Substitutions in a minibinder against a DUF1353 domain-containing protein

The target was a DUF1353 domain-containing protein from Alphaproteobacteria: MERFPDELVLRKLNGSEWEVQARFRYWSARLLWWIEVPAGFTTDLASIPWFGRWYVSVDGDHTKAAVVHDYLYTRASAATFPSLTRREADRVFREALRLRGVGPIKTWIMYAAVRIGGGRMYRDE

The starting design was a 63-residue minibinder: QPRPLSDAELDRLRAIMRDAARKAHGGDPEAIARSNREIDEAAEESRENPDEFAAPDRAFLHR

Predicted structure:
């Protein structure tokens, strides 16, 4: 079963934002359900750490996981996952990073970074 | 193939992230303390669940 069956197609917007051009799905084993990111979803890829030499390009192995994670942080995703906590969304991010082949050290750093929160609001809170 | 992080690796990663949290929070002691607890919890979780990085579809299909 392909966990990321779709290609991720992003269009760069002004500033640091990107727009998803076509429906993009991820099967999460932790949630036992599909996470469907709609076309038109905009994100600044905030799930990618800003600090250190760990930051990689938008086109890295981690990008699909970051788009999924940013989507789970929105209220729109609550229509499908009304009880999803920030901690579980972050654990889904870690799962997705590993499935993309991101190494254990980088995966750990990226997970810890989203746990720290860095001023981000989960589902507008 | 992914492997569990060793205790030495986790200790180094904790130190790196605790330093990053201190810099990110600009000396706010409550935010730093909260971040340090999250970092320590992440390391504990890695020690307790070493297969957290390998959750294949087949494992869940058995349920």
């Amino acid at each position: 079963m392909e966990r990321f069956p779709d290609e991720l197609v992003l269009r760069k917007l002004n500033g640091s934002e990107w727009e998803v051009q076509a429906r993009f799905r991820y099967w999460s084993a932790r949630l036992l359900w599909w996470i469907e990111v709609p076309a038109g979803f905009t994100t600044d890829l905030a799930s990618i750490p800003w600090f250190g030499r760990w930051y990689v390009s938008v086109d890295g192995d981690h990008t699909k996981a970051a788009v999924v994670h940013d989507y789970l942080y929105t209220r729109a995703s609550a229509a499908t996952f009304p009880s999803l906590t920030r901690r579980e969304a972050d654990r889904v991010f870690r799962e997705a990073l590993r499935l993309r082949g991101v190494g254990p050290i980088k995966t750990w750093i990226m997970y810890a970074a989203v746990r720290i929160g860095g001023g981000r609001m989960y589902r507008d809170e | 193939q992914p492997r569990p992080l060793s205790d030495a690796e986790l200790d180094r990663l904790r130190a790196i992230m605790r330093d990053a949290a201190r810099k990110a929070h600009g000396g706010d002691p409550e935010a730093i303390a909260r971040s340090n607890r999250e970092i320590d919890e992440a390391a504990e979780e890695s020690r307790e669940n070493p297969d957290e990085f390998a959750a294949p579809d087949r494992a869940f299909l058995h349920r």

The site centred on a target helix bearing I105, W108, I109, Y111, A112 and I116, flanked by loop residue F51 and by the basic R87, R91, R94, R98 and R115. The binder's first helix presented L13, M17 and A20 to the nonpolar surface. Its second set A42 against target W108 and Y111, and turned E38, E41 and E45 toward the arginines.

All structures and binding effects described here, however plausible, were computed rather than measured. Each variant was made from and compared with the current lead, initially the starting design.

Predicted engagement of the target by the M17V/S35W variant waned sharply. Binder M17 had lain against target F51, W108, A112 and A113, and binder S35 against target I116, but the variant could not be placed reliably. Valine may have been too short to replace methionine, or tryptophan too large for the serine's space.

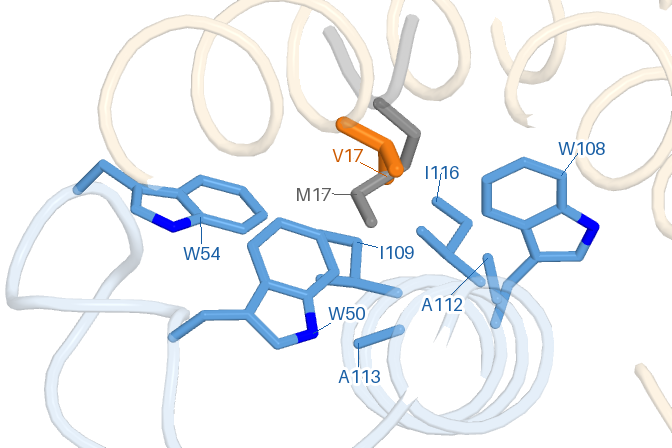
M17V is shown with the old side chain in gray, the new in orange and target residues, including W108, A112 and A113, in blue. Here and below, any dashes link polar atoms that lie close in one sampled model; the discussion ignores those that don't recur across predictions.

A21V/F60N made for a better predicted binder and became the current lead. Binder position 21, in the first helix, only grazed target I116 before and after, while loop position 60 gave up its contact with target L32. The binder shifted, bringing its E38 against target I116 and its E45 into a hydrogen bond with target Y111. These gains may have outweighed losses that included the hydrogen bond from binder S46 to target W108.

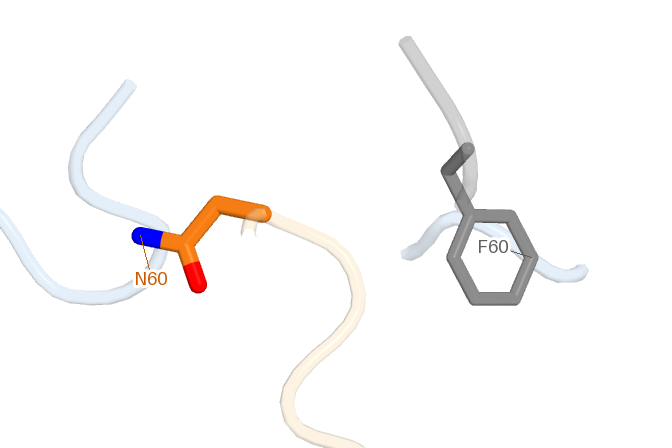
F60N is shown with the old binder laid onto the new pose and no target residue near enough to draw.

The S35A/A55G/N60F change increased predicted affinity and was carried forward. The restored binder F60 now met target Y55, I105 and I109, a nonpolar patch suited to its ring. Binder A35 stayed against target I116, and G55 only brushed target P104. Binder R58 and L61 also reached target I105, and the S46 hydrogen bond returned. Better seating of the C-terminal loop was a plausible cause, although no single substitution could be credited.

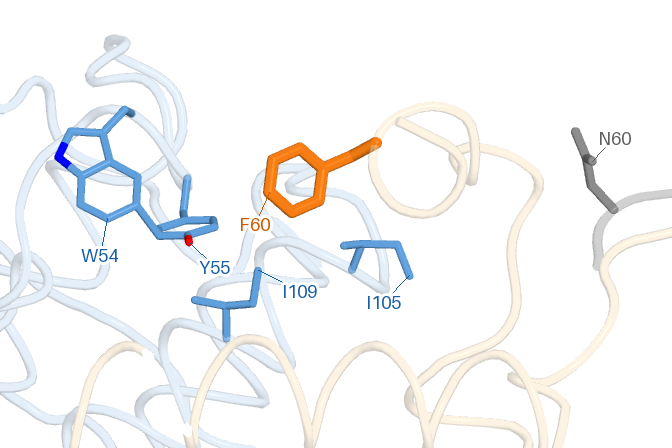
N60F is shown near target W54, Y55, I105 and I109, with the old binder laid onto the new pose.

Following I16M/A42S/R63Q, the binder was expected to hold the target less tightly. Its M16, in the first helix, gained contact with target I109, its S42 added a backbone hydrogen bond with target W108, and its terminal Q63 scarcely reached target M1. However, binder S46 lost its hydrogen bond, and binder R58 and L61 left target I105, which may have cost more than the new contacts supplied.

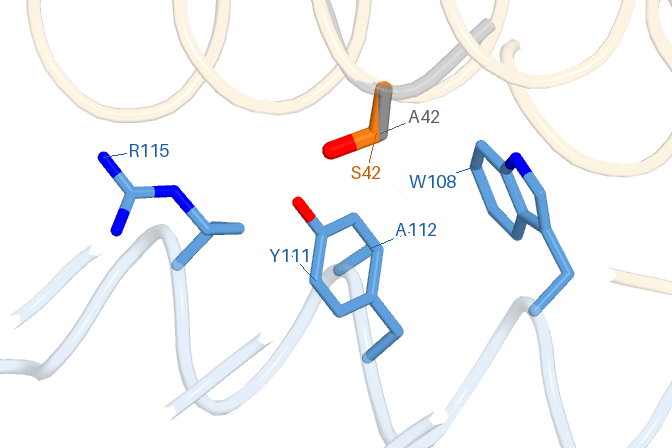
A42S is shown beside target W108, Y111, A112 and R115.

Modelled engagement also waned with I16M/A42S alone, so the decline did not require R63Q. Binder M16 and S42 made the same new contacts, but the pose shifted and binder A24 parted from target W50. Binder S46 again lost its bond to target W108, possibly leaving a hydroxyl unpaired beside the ring, although A21V/F60N had improved despite that same loss.

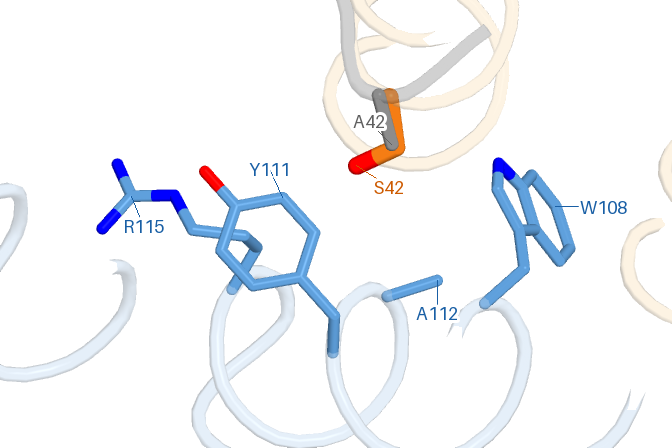
A42S is shown with target W108, Y111, A112 and R115 around it.

V21A/E38I/R58A made for a much worse binder in the prediction. The alanines gave up contacts with target W50 and I105, respectively. Binder I38 still rested on target R115 and I116 but could not form the glutamate's salt bridge to R115. As the pose moved, binder E41 also lost its bridge to target R87, suggesting that packing and charge pairing had suffered together.

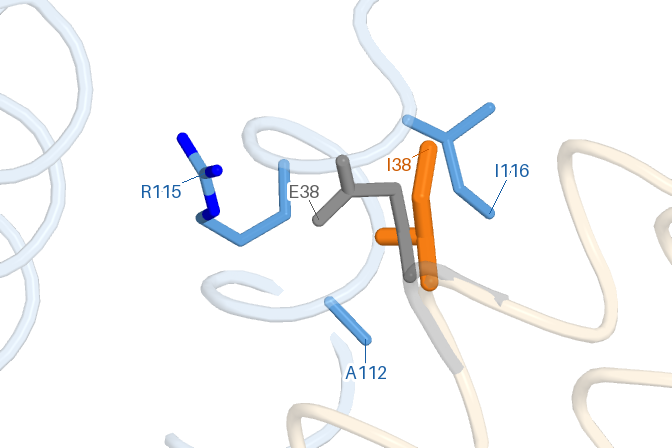
E38I is shown next to target A112, R115 and I116.

The E41K/E45D/A54G change greatly decreased computed affinity. Binder K41 lost the salt bridge to target R87, whose charge it now shared. The shorter binder D45 still paired with target R91 and R94 but no longer reached Y111, and binder G54 lacked the alanine's backbone hydrogen bond to target R98. The pose shifted, and any of these losses could have contributed.

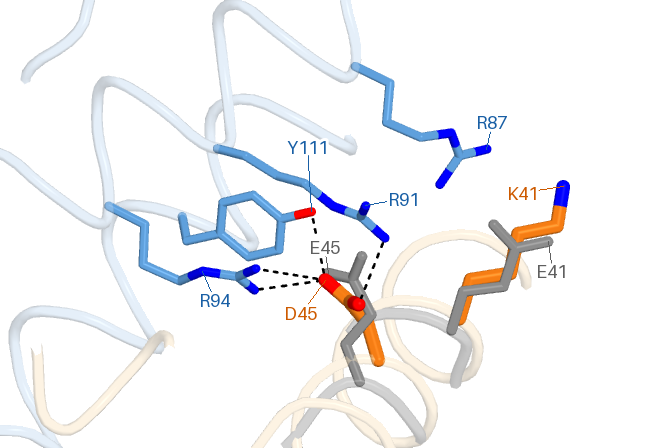
E45D and E41K are shown with target R87, R91, R94 and Y111.

Following I16M/A42S/S46V, the design was predicted to bind more tightly, and it became the current lead. Because I16M/A42S alone had been unfavorable, the comparison isolated S46V as the beneficial substitution in this background. Binder V46, in the second helix, replaced the serine's hydrogen bond to target W108 with nonpolar packing, which probably suited the broad indole ring better. Binder I39 also reached that tryptophan and S42 made its backbone bond to it, while M16 had no lasting target contact.

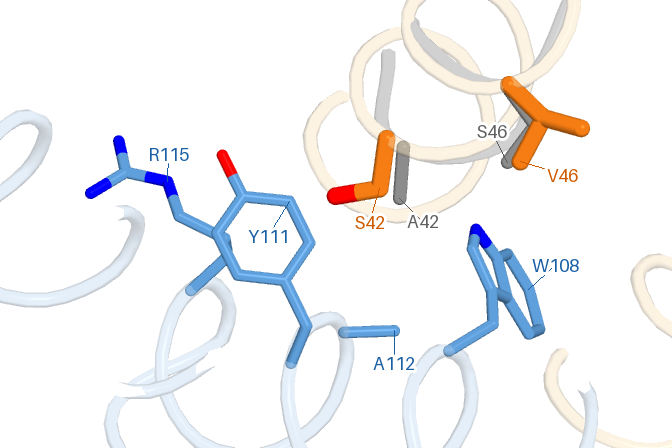
A42S and S46V are shown beside target W108, Y111, A112 and R115.

Predicted engagement by the E38D/E45R variant fell steeply, and no dependable complex emerged. In the current lead, binder E38 paired with target R115, and binder E45 with target R91 and R94. Aspartate shortened the reach of the first, while arginine at the second presumably turned attraction into repulsion.

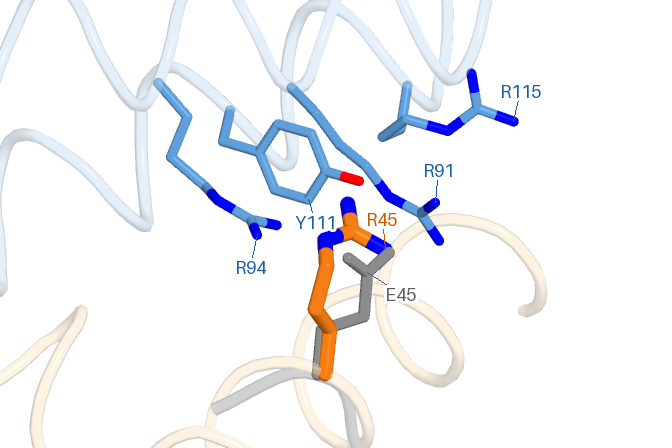
E45R is shown on the earlier design's pose, near target R91, R94, Y111 and R115.

M17R/A20S/A24K made for a far poorer predicted binder, whose position on the target was uncertain. Along the binder's first helix, M17 had covered target F51, W108 and A112, while A20 and A24 had met target F51 and W50, respectively. Charged or polar replacements would have had to shed water against this largely aromatic surface, a likely penalty.

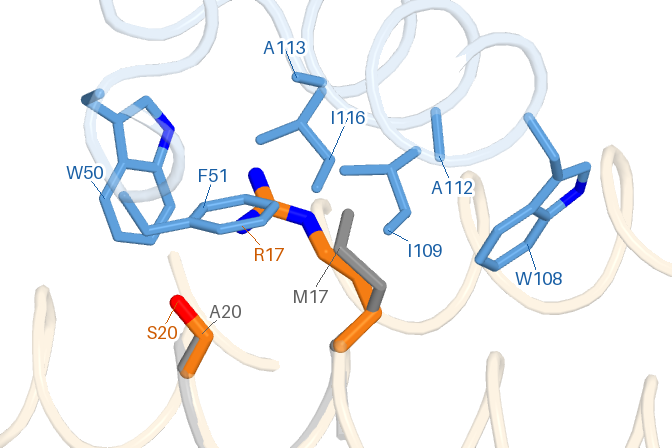
M17R and A20S are shown on the earlier design's pose, with target residues including W50, F51 and W108.

The R14A/A43K/F53E change strongly decreased predicted affinity and left no trustworthy pose. Binder R14 and A43 had only skimmed target W108, whereas binder loop residue F53 had lain against target R94 and W108. Glutamate might have suited the arginine but could not replace the ring's packing, though the helical substitutions may also have done harm.

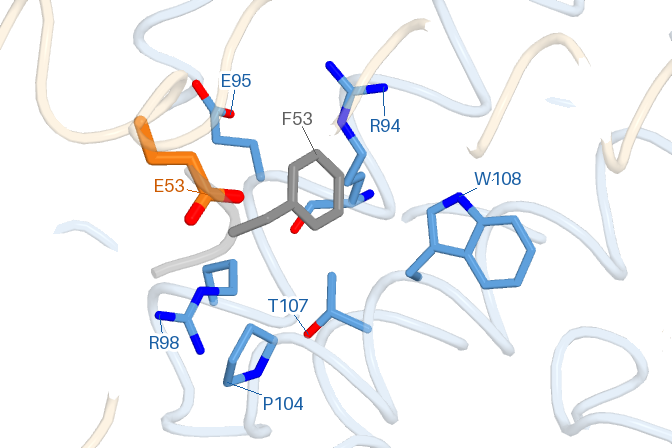
F53E is shown on the earlier design's pose, with target residues including R94, E95, R98 and W108.

Following A35S/S42A, the variant was expected to bind about as tightly as the current lead, which was retained. Binder S35 touched target I116 as alanine had. Binder A42 kept the contacts with target W108, Y111 and A112, including the backbone hydrogen bond, which thus needed no serine hydroxyl. Either small residue appeared acceptable at these positions, unless opposing effects had cancelled.

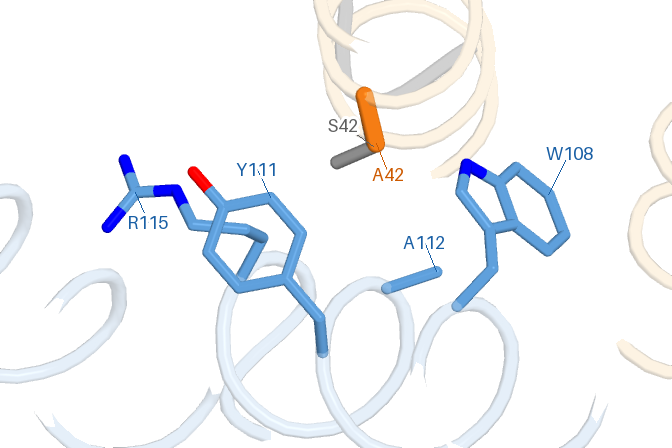
S42A is shown against target W108, Y111, A112 and R115.

Computed engagement by the V46I/G55D/D57K variant waned markedly. Binder D57 had rested on target G103 and P104, but neither new loop residue held a stable contact. Binder I46 remained on target W108, yet in the shifted pose binder S42 left that tryptophan and binder A54 lost its backbone bond to target R98. Extra bulk at position 46, or a loop reshaped by the loss of glycine and the new charges, could have displaced the binder.

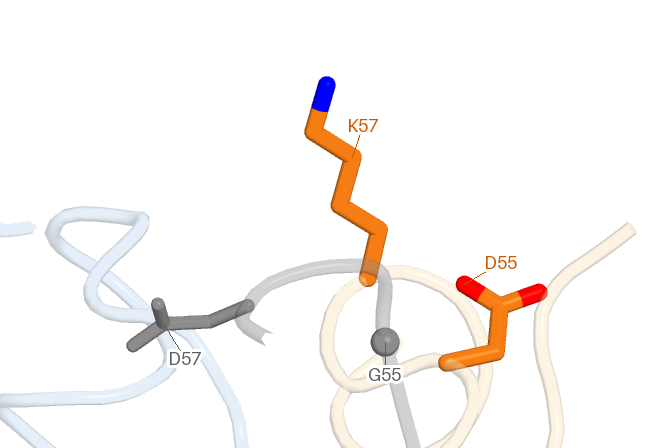
D57K and G55D are shown with the old binder laid onto the new pose and no target residue within drawing range.

A24F/E38R/F53D made for a much weaker binder in the modelling, with no credible placement. The substitutions enlarged a small side chain facing target W50, set a positive charge opposite target R115, and removed the ring lying on target R94 and W108. Each was a plausible liability, but their effects could not be separated.

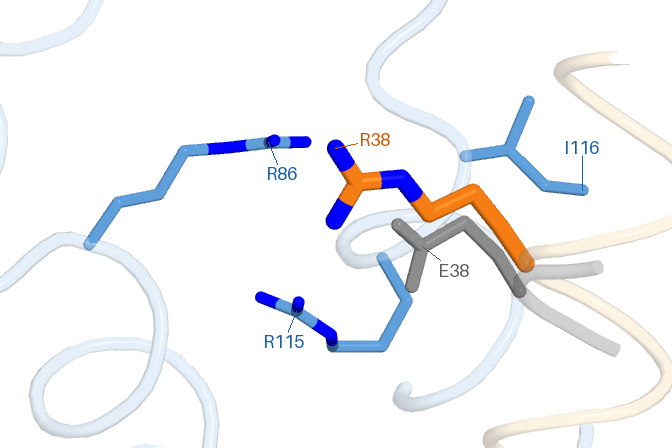
E38R is shown near target R86, R115 and I116.

The S42V/E45F/A54M change lowered predicted affinity severely, and the new contacts could not be established. Binder S42 had sat among target W108, Y111 and A112, where a branched valine may not have fitted. Binder F45 could reproduce neither the salt bridges to target R91 and R94 nor the hydrogen bond to Y111. Binder M54 might also have disturbed the loop's backbone bond to target R98.

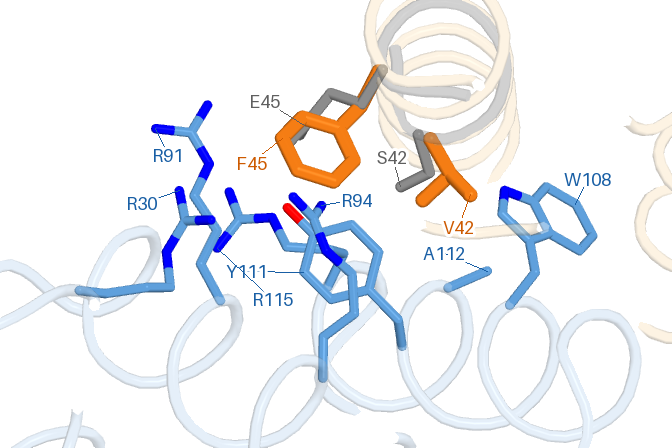
S42V and E45F are shown on the earlier design's pose, with target residues including R91, R94, W108 and Y111.

Following A24M/E38W/I39W, the binder was predicted to bind far less tightly and found no well-defined pose. Its A24 had fitted against target W50, and its I39 against target W108 and I116. The larger side chains probably crowded surfaces that were already in contact, and E38W also removed the charge that paired with target R115.

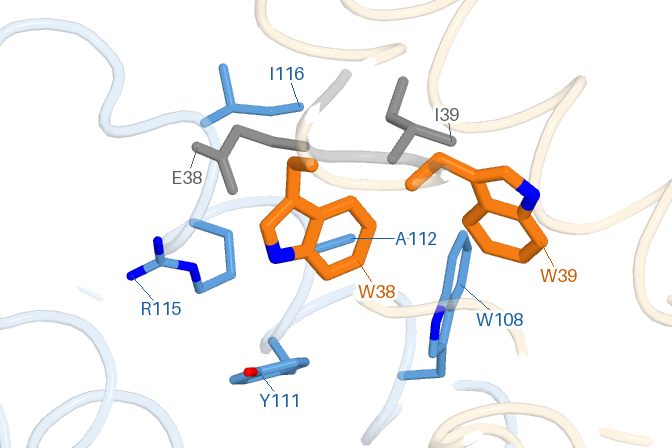
E38W and I39W are shown on the earlier design's pose, with target residues including W108, R115 and I116.

Modelled engagement by the E38K/E41R/E45D variant dropped heavily, leaving its placement unresolved. Positive side chains replaced the binder glutamates that had paired with target R115 and R87, and the acid serving target R91, R94 and Y111 was shortened. Repulsion between the second helix and the target's arginines was the simplest interpretation.

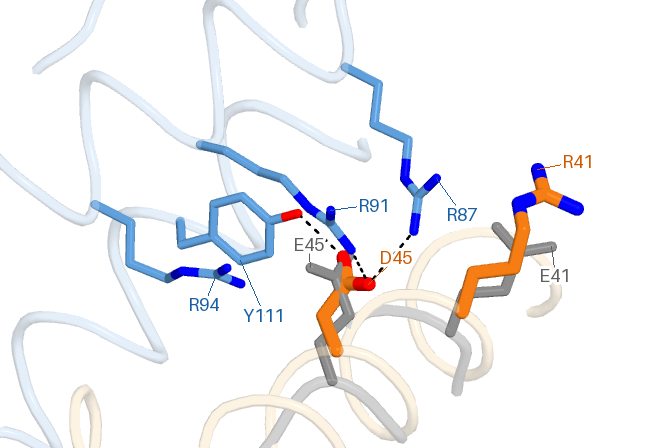
E45D and E41R are shown with target R87, R91, R94 and Y111.

L5F/E38W/E41Y made for a far worse predicted binder, again without a reliable complex. Binder L5, in the N-terminal loop, had touched target I105, and the effect of enlarging it was not isolated. Aromatic rings can stack on arginine, but at binder positions 38 and 41 they apparently did not make up for the salt bridges to target R115 and R87.

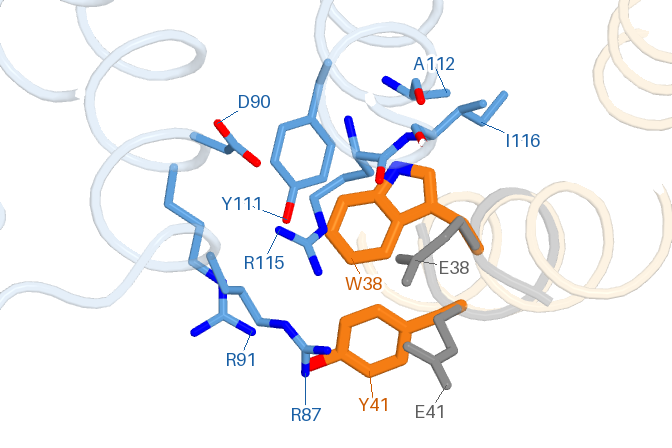
E38W and E41Y are shown on the earlier design's pose, with target residues including R87, R115 and I116.

The best design overall came from the I16M/A42S/S46V variant. It differed from the starting design by I16M/A21V/S35A/A42S/S46V/A55G and was predicted, with a confidently modelled interface, to bind far better.

Its sequence was: QPRPLSDAELDRLRAMMRDAVRKAHGGDPEAIARANREIDESAEEVRENPDEFAGPDRAFLHR

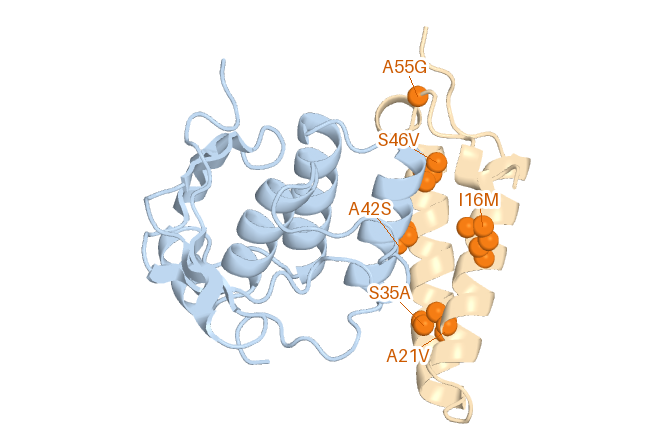
The final complex is shown with the target in pale blue, the binder in pale orange and side chains that differ from the start as orange spheres.

The predictions favored a binder that surrounded target W108 with nonpolar side chains, supplied here by L13, M17, I39, V46 and F53. Valine at position 46 had the most direct support, since most other evidence came from combined substitutions. Small residues were favored where the helices approached the target closely: alanine at binder positions 20 and 24, against target F51 and W50, and alanine or serine at binder positions 35 and 42. In the binder's C-terminal loop, F60 and L61 covered target I105, while E52 and A54 made backbone hydrogen bonds with target R98.

Beside this core, the predictions favored glutamate at binder positions 38, 41 and 45, paired respectively with target R115, with R87, and with R91 and R94, the last glutamate also reaching target Y111. Every variant that altered any of them fared far worse, though each carried several substitutions. The computed results argued against neutralizing or reversing these charges, placing charged residues at binder positions 17, 24 or 53, and adding bulk where the helices already fitted closely.